The target is an ArsD family arsenic metallochaperone from Betaproteobacteria, and the binder is a nanobody.

Target sequence: MRNIQIFELSQGGSGAVADESMADFAADVAWAIGQGAHIERFGFAEQPDEFARNTVVEDFVERSGYDALPLALVDGELAVAGRHPTRSELARWAGLAQPIPAGGCCSGGHCG

Starting nanobody: QVQLVESGGGLVQPGGSLRLSCAASGFTFLFYAMNWVRQPPGKGLEWVSAIDFLGDETYYADSVEGRFTIIRDNDKKMVYLQMTSLKTEDTAVYYCARVLGGEVIKNPDRLHPEGQGTQVTVSS

Folding the sequences together gives this model.
């Protein structure tokens, strides 16, 4: 079981578009946790000590600034920077089954 | 090897201006709110100003509001204090201090100067 850690500037988000994207990601995380994934979310506004404790996060923010958040770490190694991981990425890292959605790929449904 | 190096102090006449600088190294500058504190002759530390980690919000002691401006440059890891309309009461050693996160701490007992400071003397 791999550990997934998400580092972001604030867990609250901002703006209507950002709020929708944050809600979509929160739902993906809740889904993955409900399936047994080990996912932790850290906001700098809420848990600054967690950022200061993580040398991978420190090094990346030092080089790239806050524009490179969010960061996703898998077992302490950087996996995604500059965006939230997708549900498929979360499932893959957590070793969860990813059944192919009925009806194939479409913009209105879930596509793998 | 955290270092905060203050500079830009000097002797000025009342009404004059100075710009203080604070060079930061040895830590992740973006994780810290930055502060100026000062120690007048024979007195304890006084909080002067703060700026949040993004540089979006600034705070000032009542005695300096409208005269001093705090600025940070995250690319250069610098903090500045632009001082105008200086008064003899502004005479002090000035220090910068860091606070992890976005919390604004105005209590100088909780701010820990780490550098040598820079002397500002306002005298006729």
């Amino acid at each position: 079981m791999r550990n997934i850690q998400i580092f972001e500037l604030s867990q609250g988000g901002s703006g209507a578009v950002a709020d929708e994207s944050m809600a979509d990601f929160a739902a993906d995380v809740a889904w993955a946790i409900g399936q047994g994934a080990h996912i932790e979310r850290f906001g700098f506004a809420e848990q600054p000590d967690e950022f200061a404790r993580n040398t991978v996060v420190e090094d990346f923010v030092e080089r790239s600034g806050y524009d490179a958040l969010p960061l996703a770490l898998v077992d302490g190694e950087l996996a995604v920077a500059g965006r939230h991981p997708t549900r498929s990425e979360l499932a893959r890292w957590a070793g969860l089954a990813q059944p192919i959605p009925a009806g194939g790929c479409c913009s209105g449904g879930h596509c793998g | 090897q955290v270092q905060l190096v203050e500079s830009g102090g000097g002797l000025v006449q009342p009404g004059g201006s100075l710009r203080l600088s604070c060079a930061a190294s040895g830590f992740t500058f973006l994780f810290y709110a930055m502060n100026w504190v000062r120690q007048p002759p024979g007195k304890g530390l006084e909080w002067v100003s703060a700026i949040d980690f993004l540089g979006d919000e600034t705070y000032y002691a009542d005695s300096v509001e409208g005269r001093f401006t705090i600025i940070r440059d995250n690319d250069k890891k610098m903090v500045y204090l632009q001082m105008t309309s200086l008064k003899t009461e502004d005479t002090a050693v000035y220090y910068c201090a860091r606070v992890l996160g976005g919390e604004v701490i105005k209590n100088p007992d909780r701010l820990h100067p780490e550098g040598q400071g820079t002397q500002v003397t306002v005298s006729s």

The site is largely helical, spanning target residues P48 to Y66, with L9, F44 and A45 on nearby loops. It combines aromatic and aliphatic surface with several acidic side chains. Numbering runs sequentially along each chain and follows no antibody scheme. All structures and binding changes here come from computation, with nothing measured at the bench.

## Variant 1: L54N/G101L

L54N/G101L is predicted to bind far more weakly than the starting nanobody, our first working design. Binder L54 rests against target Y66, while G101 grazes target F44 and P48. The variant cannot be placed reliably, so its contacts are unknown. Lost hydrophobic packing or crowding at position 101 could be responsible.

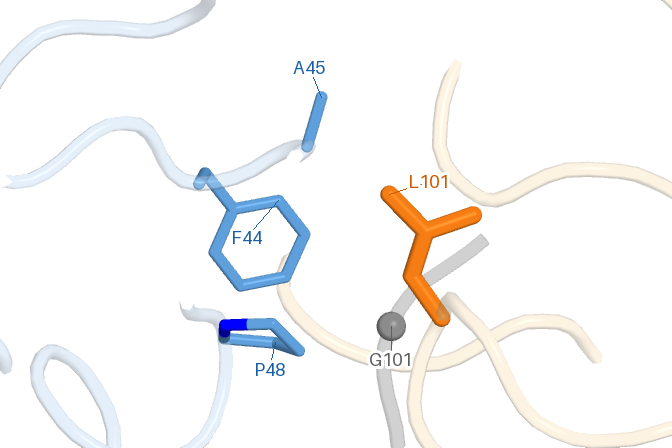
G101L overlaid on the earlier pose, with the old residue gray, the new one orange and target F44, A45 and P48 blue. Throughout, dashed lines are the polar contacts of just the one model drawn; the text follows the consensus of the predictions, so the two can differ.

## Variant 2: T28N/L100Q

Predicted binding is sharply reduced by T28N/L100Q. Binder T28 only brushes target E58 and E62, whereas L100 lies against target P48, D49 and A52. A polar glutamine may suit that patch poorly, though no dependable model of the new complex emerges.

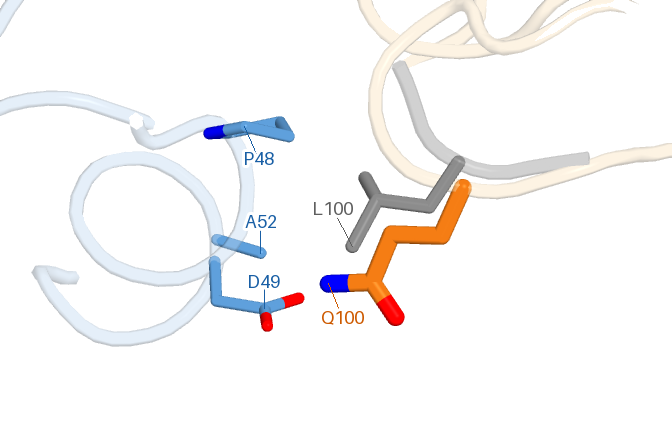
L100Q overlaid on the earlier pose, beside target P48, D49 and A52.

## Variant 3: F29Y/G101F

F29Y/G101F scores far below the working design. Binder F29 has only marginal contact with target E62. The variant's placement is uncertain, but replacing glycine with a whole ring beside target F44 and P48 seems more disruptive than adding a hydroxyl at position 29.

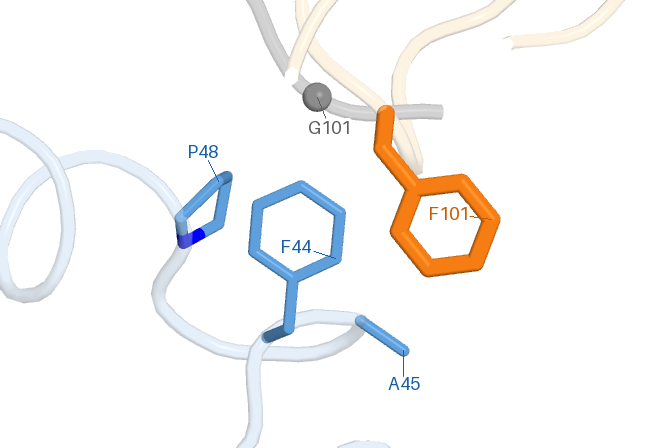
G101F beside target F44, A45 and P48.

## Variant 4: F31E/L100S

F31E/L100S is expected to hurt badly. Binder F31 sits centrally, among target F44, F51, A52, E58 and V61. Glutamate would bring negative charge to this mostly nonpolar patch, close to E58, while serine would cover less surface than binder L100 does. No clear binding arrangement remains.

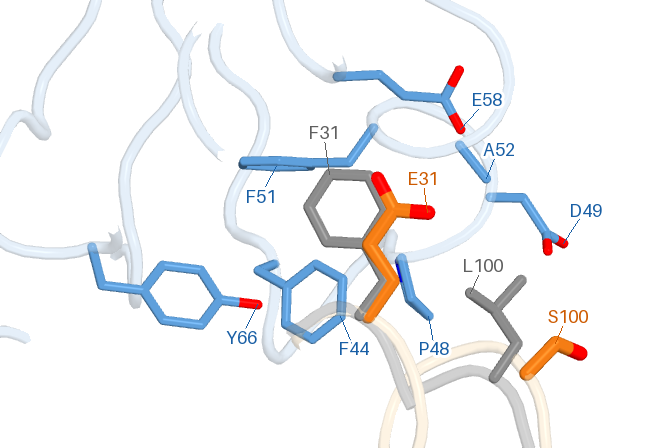
F31E/L100S overlaid on the earlier pose, with target F44, P48, D49, F51, A52 and E58.

## Variant 5: L30N/F31N

With L30N/F31N, predicted affinity decreases steeply. Binder L30 nestles against target V61, G65 and Y66 and makes a backbone hydrogen bond with Y66. The new contacts are unresolved, but two small polar amides probably cannot replace the hydrophobic surface of binder L30 and F31.

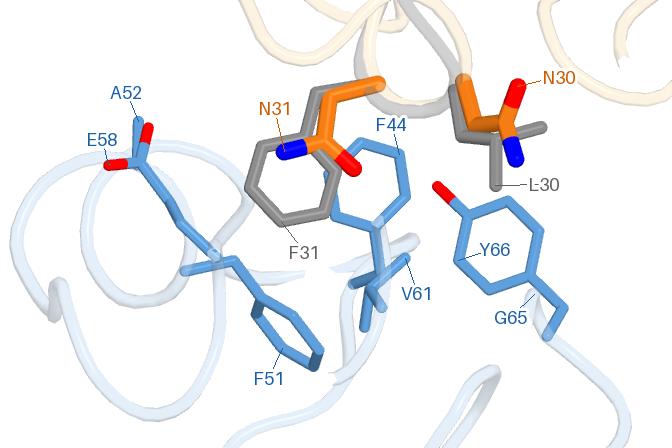
L30N/F31N overlaid on the earlier pose, with target F44, F51, V61, G65 and Y66.

## Variant 6: F27R/G101F

F27R/G101F is predicted to bind much more weakly. Binder F27 skims target E62, so arginine could in principle find an acidic partner there. No trustworthy pose supports that pairing, and bulk at position 101 may outweigh any benefit.

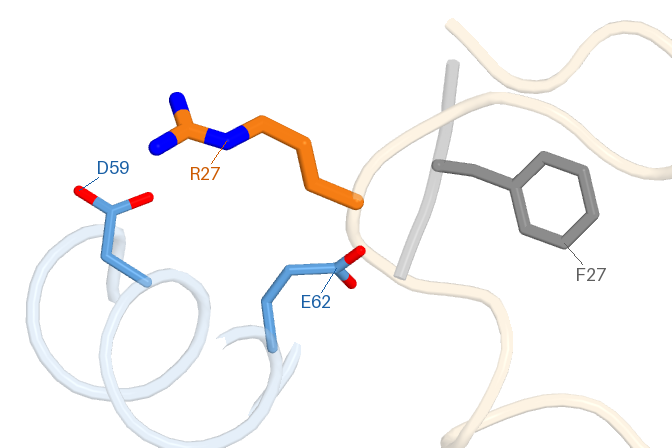
F27R overlaid on the earlier pose, near target D59 and E62.

## Variant 7: L54I/L100I

L54I/L100I reduces predicted binding, though less drastically. Isoleucine is hydrophobic like leucine but branches closer to the backbone. The variant's contacts are uncertain, yet the result suggests that shape matters against target Y66, the patch around target P48, or both.

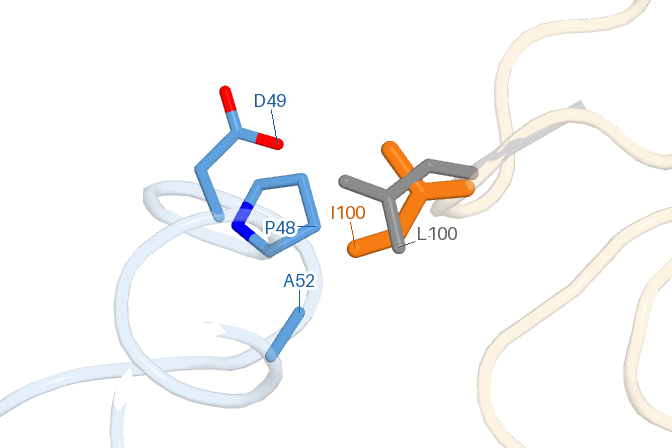
L100I beside target P48, D49 and A52.

## Variant 8: F27K/F31E

F27K/F31E scores far below the working design, which is still the starting nanobody. The complex is again poorly defined. Whatever lysine might offer near target E62, it apparently cannot offset exchanging the ring against target F44 and F51 for a carboxylate.

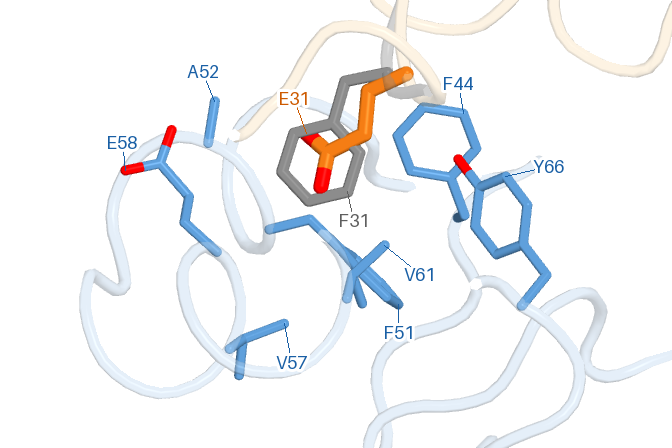
F31E overlaid on the earlier pose, among target F44, F51, A52, E58 and V61.

## Variant 9: L54K/E103A

L54K/E103A improves predicted binding and becomes the working design. Binder K54 leans on target Y66 as leucine did, and position 103 has no lasting target contact before or after. Lysine's long carbon chain can preserve packing, and both mutations make the binder more positive, which may suit an acidic target. The contacts alone do not explain the gain.

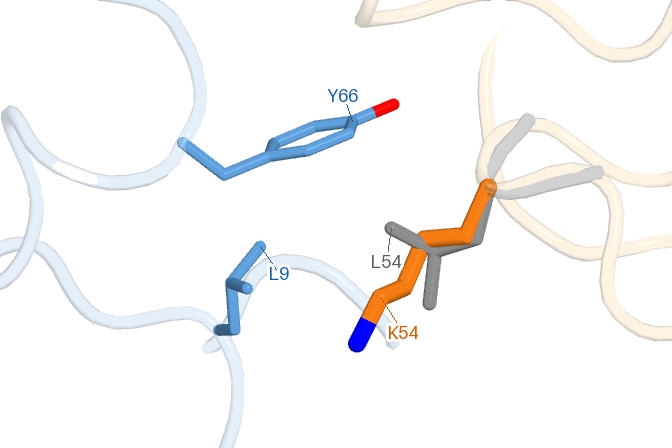
L54K beside target L9 and Y66.

## Variant 10: F31L/G102E

Predicted affinity increases with F31L/G102E, and both mutations are carried forward. Binder G102 hardly reached target F44, but glutamate lies along F44 and A45 and hydrogen bonds to the side chain and backbone of target S10. The smaller binder L31 keeps target F44 and F51 while losing A52, E58 and V61. The new contacts at position 102 plausibly outweigh that loss.

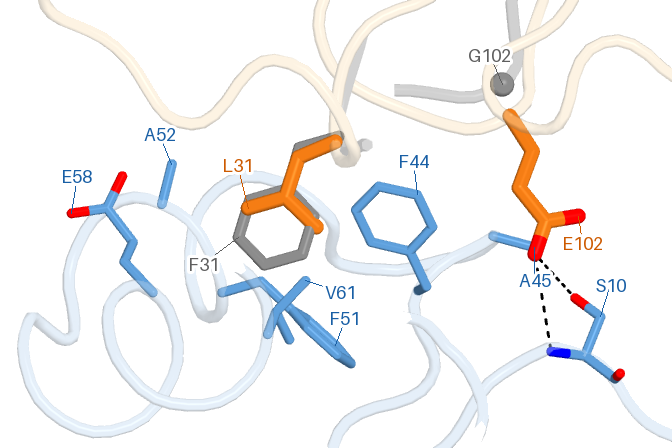
F31L/G102E with target S10, F44, A45, F51, A52, E58 and V61.

## Variant 11: L31F/A103E

L31F/A103E is predicted to bind more tightly and takes over as the working design. Binder F31 regains target A52, E58 and V61, while E103 still has no stable partner on the target. Fuller packing by the ring is the likelier cause, although the two mutations are not separated.

In this model, binder T28 hydrogen bonds to target E58, and K54 touches target L9 as well as Y66. Binder E102 stays against target F44 and A45, but its hydrogen bonds to S10 are no longer seen.

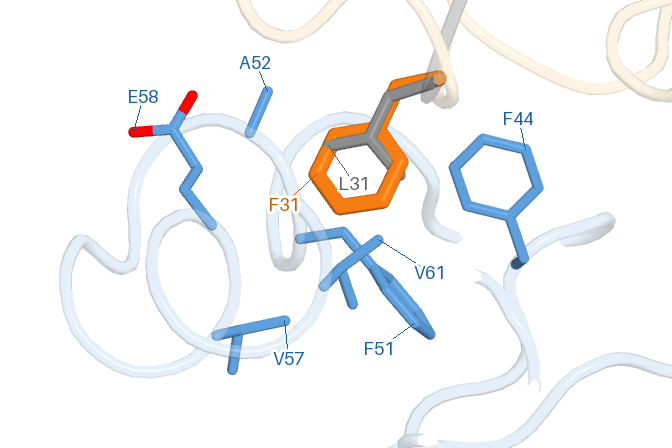
L31F among target F44, F51, A52, V57, E58 and V61.

## Variant 12: D52N/K54L

D52N/K54L scores below the new working design. Leucine at binder position 54 keeps target Y66 but loses L9, which suggests that lysine's reach is useful. Neither residue at binder position 52 holds a target contact, though an indirect effect is possible.

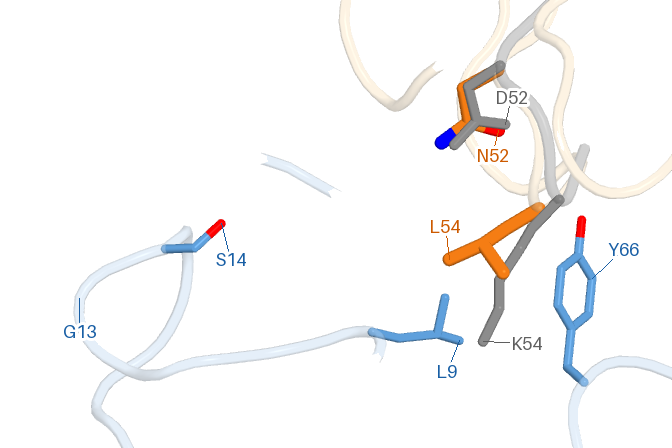
D52N/K54L near target L9, G13, S14 and Y66.

## Variant 13: T28S/E102I

T28S/E102I is expected to hurt binding. Serine keeps the hydrogen bond to target E58 and also presses against it, while isoleucine covers target F44 and A45 as glutamate did. Elsewhere, binder L30 loses touch with target G65. These small shifts explain little, but position 102 may prefer a polar tip.

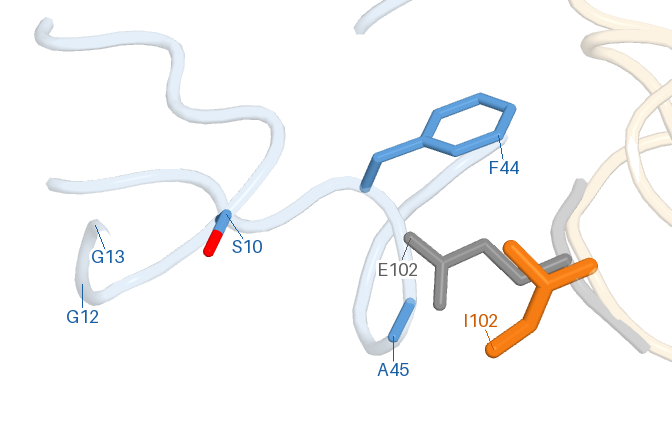
E102I beside target S10, G12, G13, F44 and A45.

## Variant 14: T28S/G101P

Predicted binding is greatly reduced by T28S/G101P, and the variant has no reliable pose. Serine could still bond to target E58 in variant 13, where the loss was smaller, so suspicion falls on proline. Its ring may prevent a backbone shape that binder G101 adopts beside target F44 and P48.

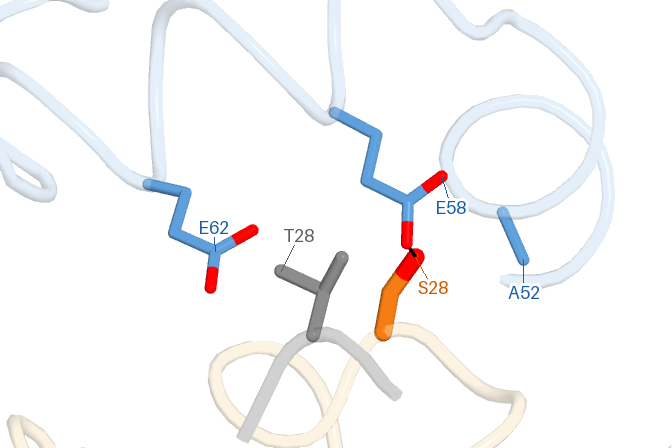
T28S near target A52, E58 and E62.

## Variant 15: F31Y/G101D

F31Y/G101D brings a large decrease in predicted affinity. Tyrosine would add a hydroxyl to the patch around target F51 and V61, and aspartate would put a charge beside target F44 and P48. Either group could be costly to bury, but the modelled complex is too uncertain to tell.

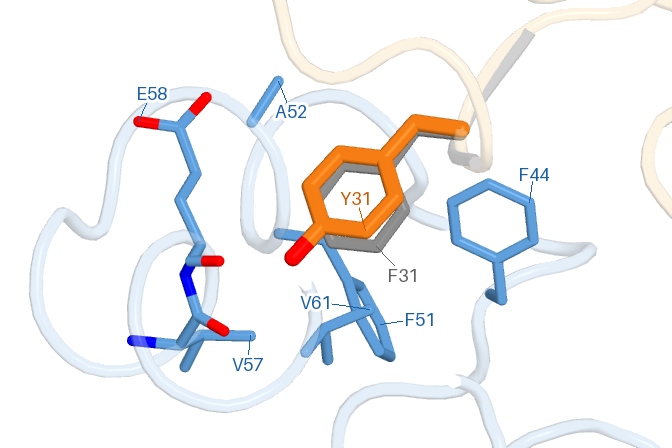
F31Y overlaid on the earlier pose, among target F44, F51, A52, V57, E58 and V61.

## Variant 16: L30W/E102L

L30W/E102L is predicted to bind more weakly. Tryptophan keeps the contacts of binder L30 and adds target E62, while L102 stays on target F44 and A45. Binder T28 also gains packing against target E62, and binder N74 a hydrogen bond to target Y66. Added contacts therefore need not improve a prediction. Losing the glutamate may be the cost, as in variant 13.

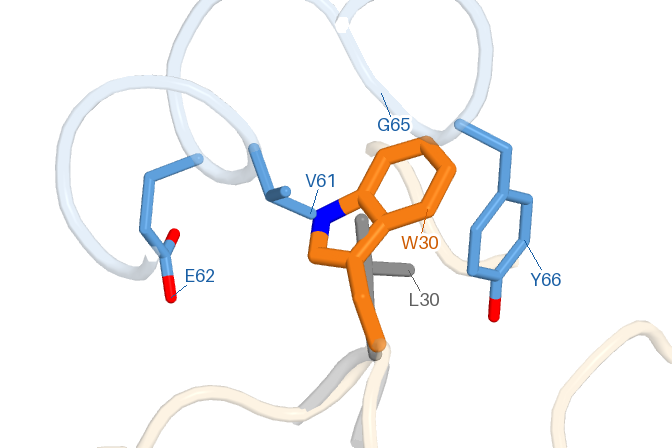
L30W beside target V61, E62, G65 and Y66.

## Variant 17: T28Q/G101F

T28Q/G101F scores far below the working design. The longer glutamine might disturb the hydrogen bond from binder T28 to target E58, though the new contacts cannot be established. Every variant that replaces binder G101 fares this badly, whatever the accompanying mutation, hinting that this position needs glycine's small size or flexibility.

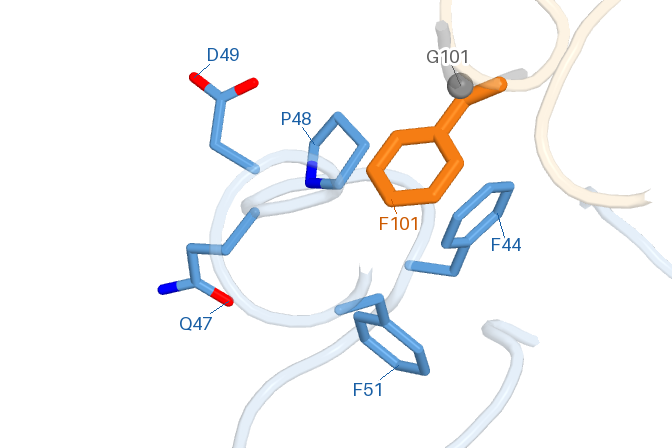
G101F overlaid on the earlier pose, near target F44, Q47, P48, D49 and F51.

## Variant 18: K54L/E102I

K54L/E102I lowers predicted affinity, so the working design stands. Binder L54 again retains target Y66 without reaching L9, and I102 still meets target F44 and A45. Together with variants 12, 13 and 16, this suggests that long side chains with charged ends suit these positions better than branched hydrophobic ones.

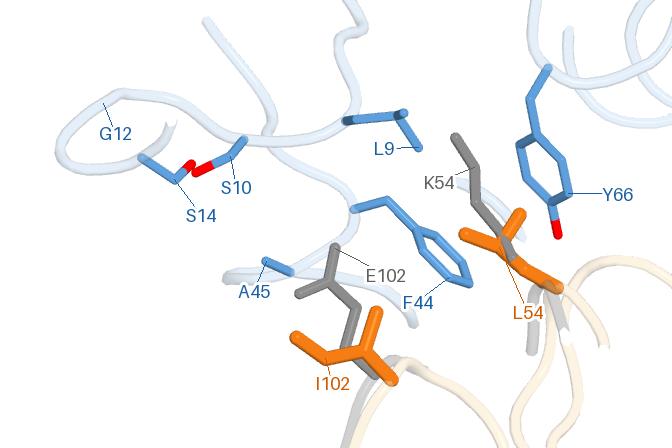
K54L/E102I with target L9, S10, F44, A45 and Y66.

## What the predictions favor

The best design overall is variant 11. It differs from the start only by L54K/G102E and is predicted to bind far more tightly, with moderate confidence in the modelled interface.

Final nanobody: QVQLVESGGGLVQPGGSLRLSCAASGFTFLFYAMNWVRQPPGKGLEWVSAIDFKGDETYYADSVEGRFTIIRDNDKKMVYLQMTSLKTEDTAVYYCARVLGEEVIKNPDRLHPEGQGTQVTVSS

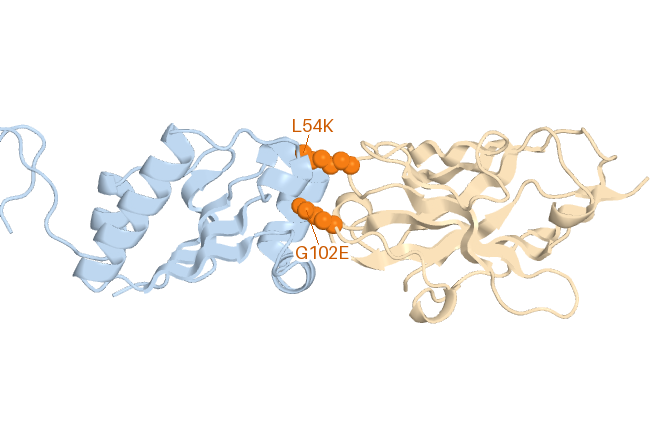
The whole final complex, with the target pale blue, the binder pale orange and the side chains that differ from the start as orange spheres.

The predictions favor a hydrophobic center on the binder: phenylalanine at 31 against target F44, F51 and V61, leucine at 30 against target V61, G65 and Y66, and leucine at 100 against target P48, D49 and A52. Binder F53, never varied here, adds an aromatic ring against target L9, F44 and Y66.

Around that center, they favor side chains that combine packing with a charged end: lysine at 54 along target L9 and Y66, and glutamate at 102 along target F44 and A45. Binder T28 supplies a hydroxyl for target E58, and binder K77, also never varied, forms a salt bridge with target E62.

Because all mutations come in pairs, these preferences are inferences. They argue against polar replacements at binder positions 30, 31 and 100, against branched hydrophobic residues at 54 and 102, and against giving up the glycine at 101.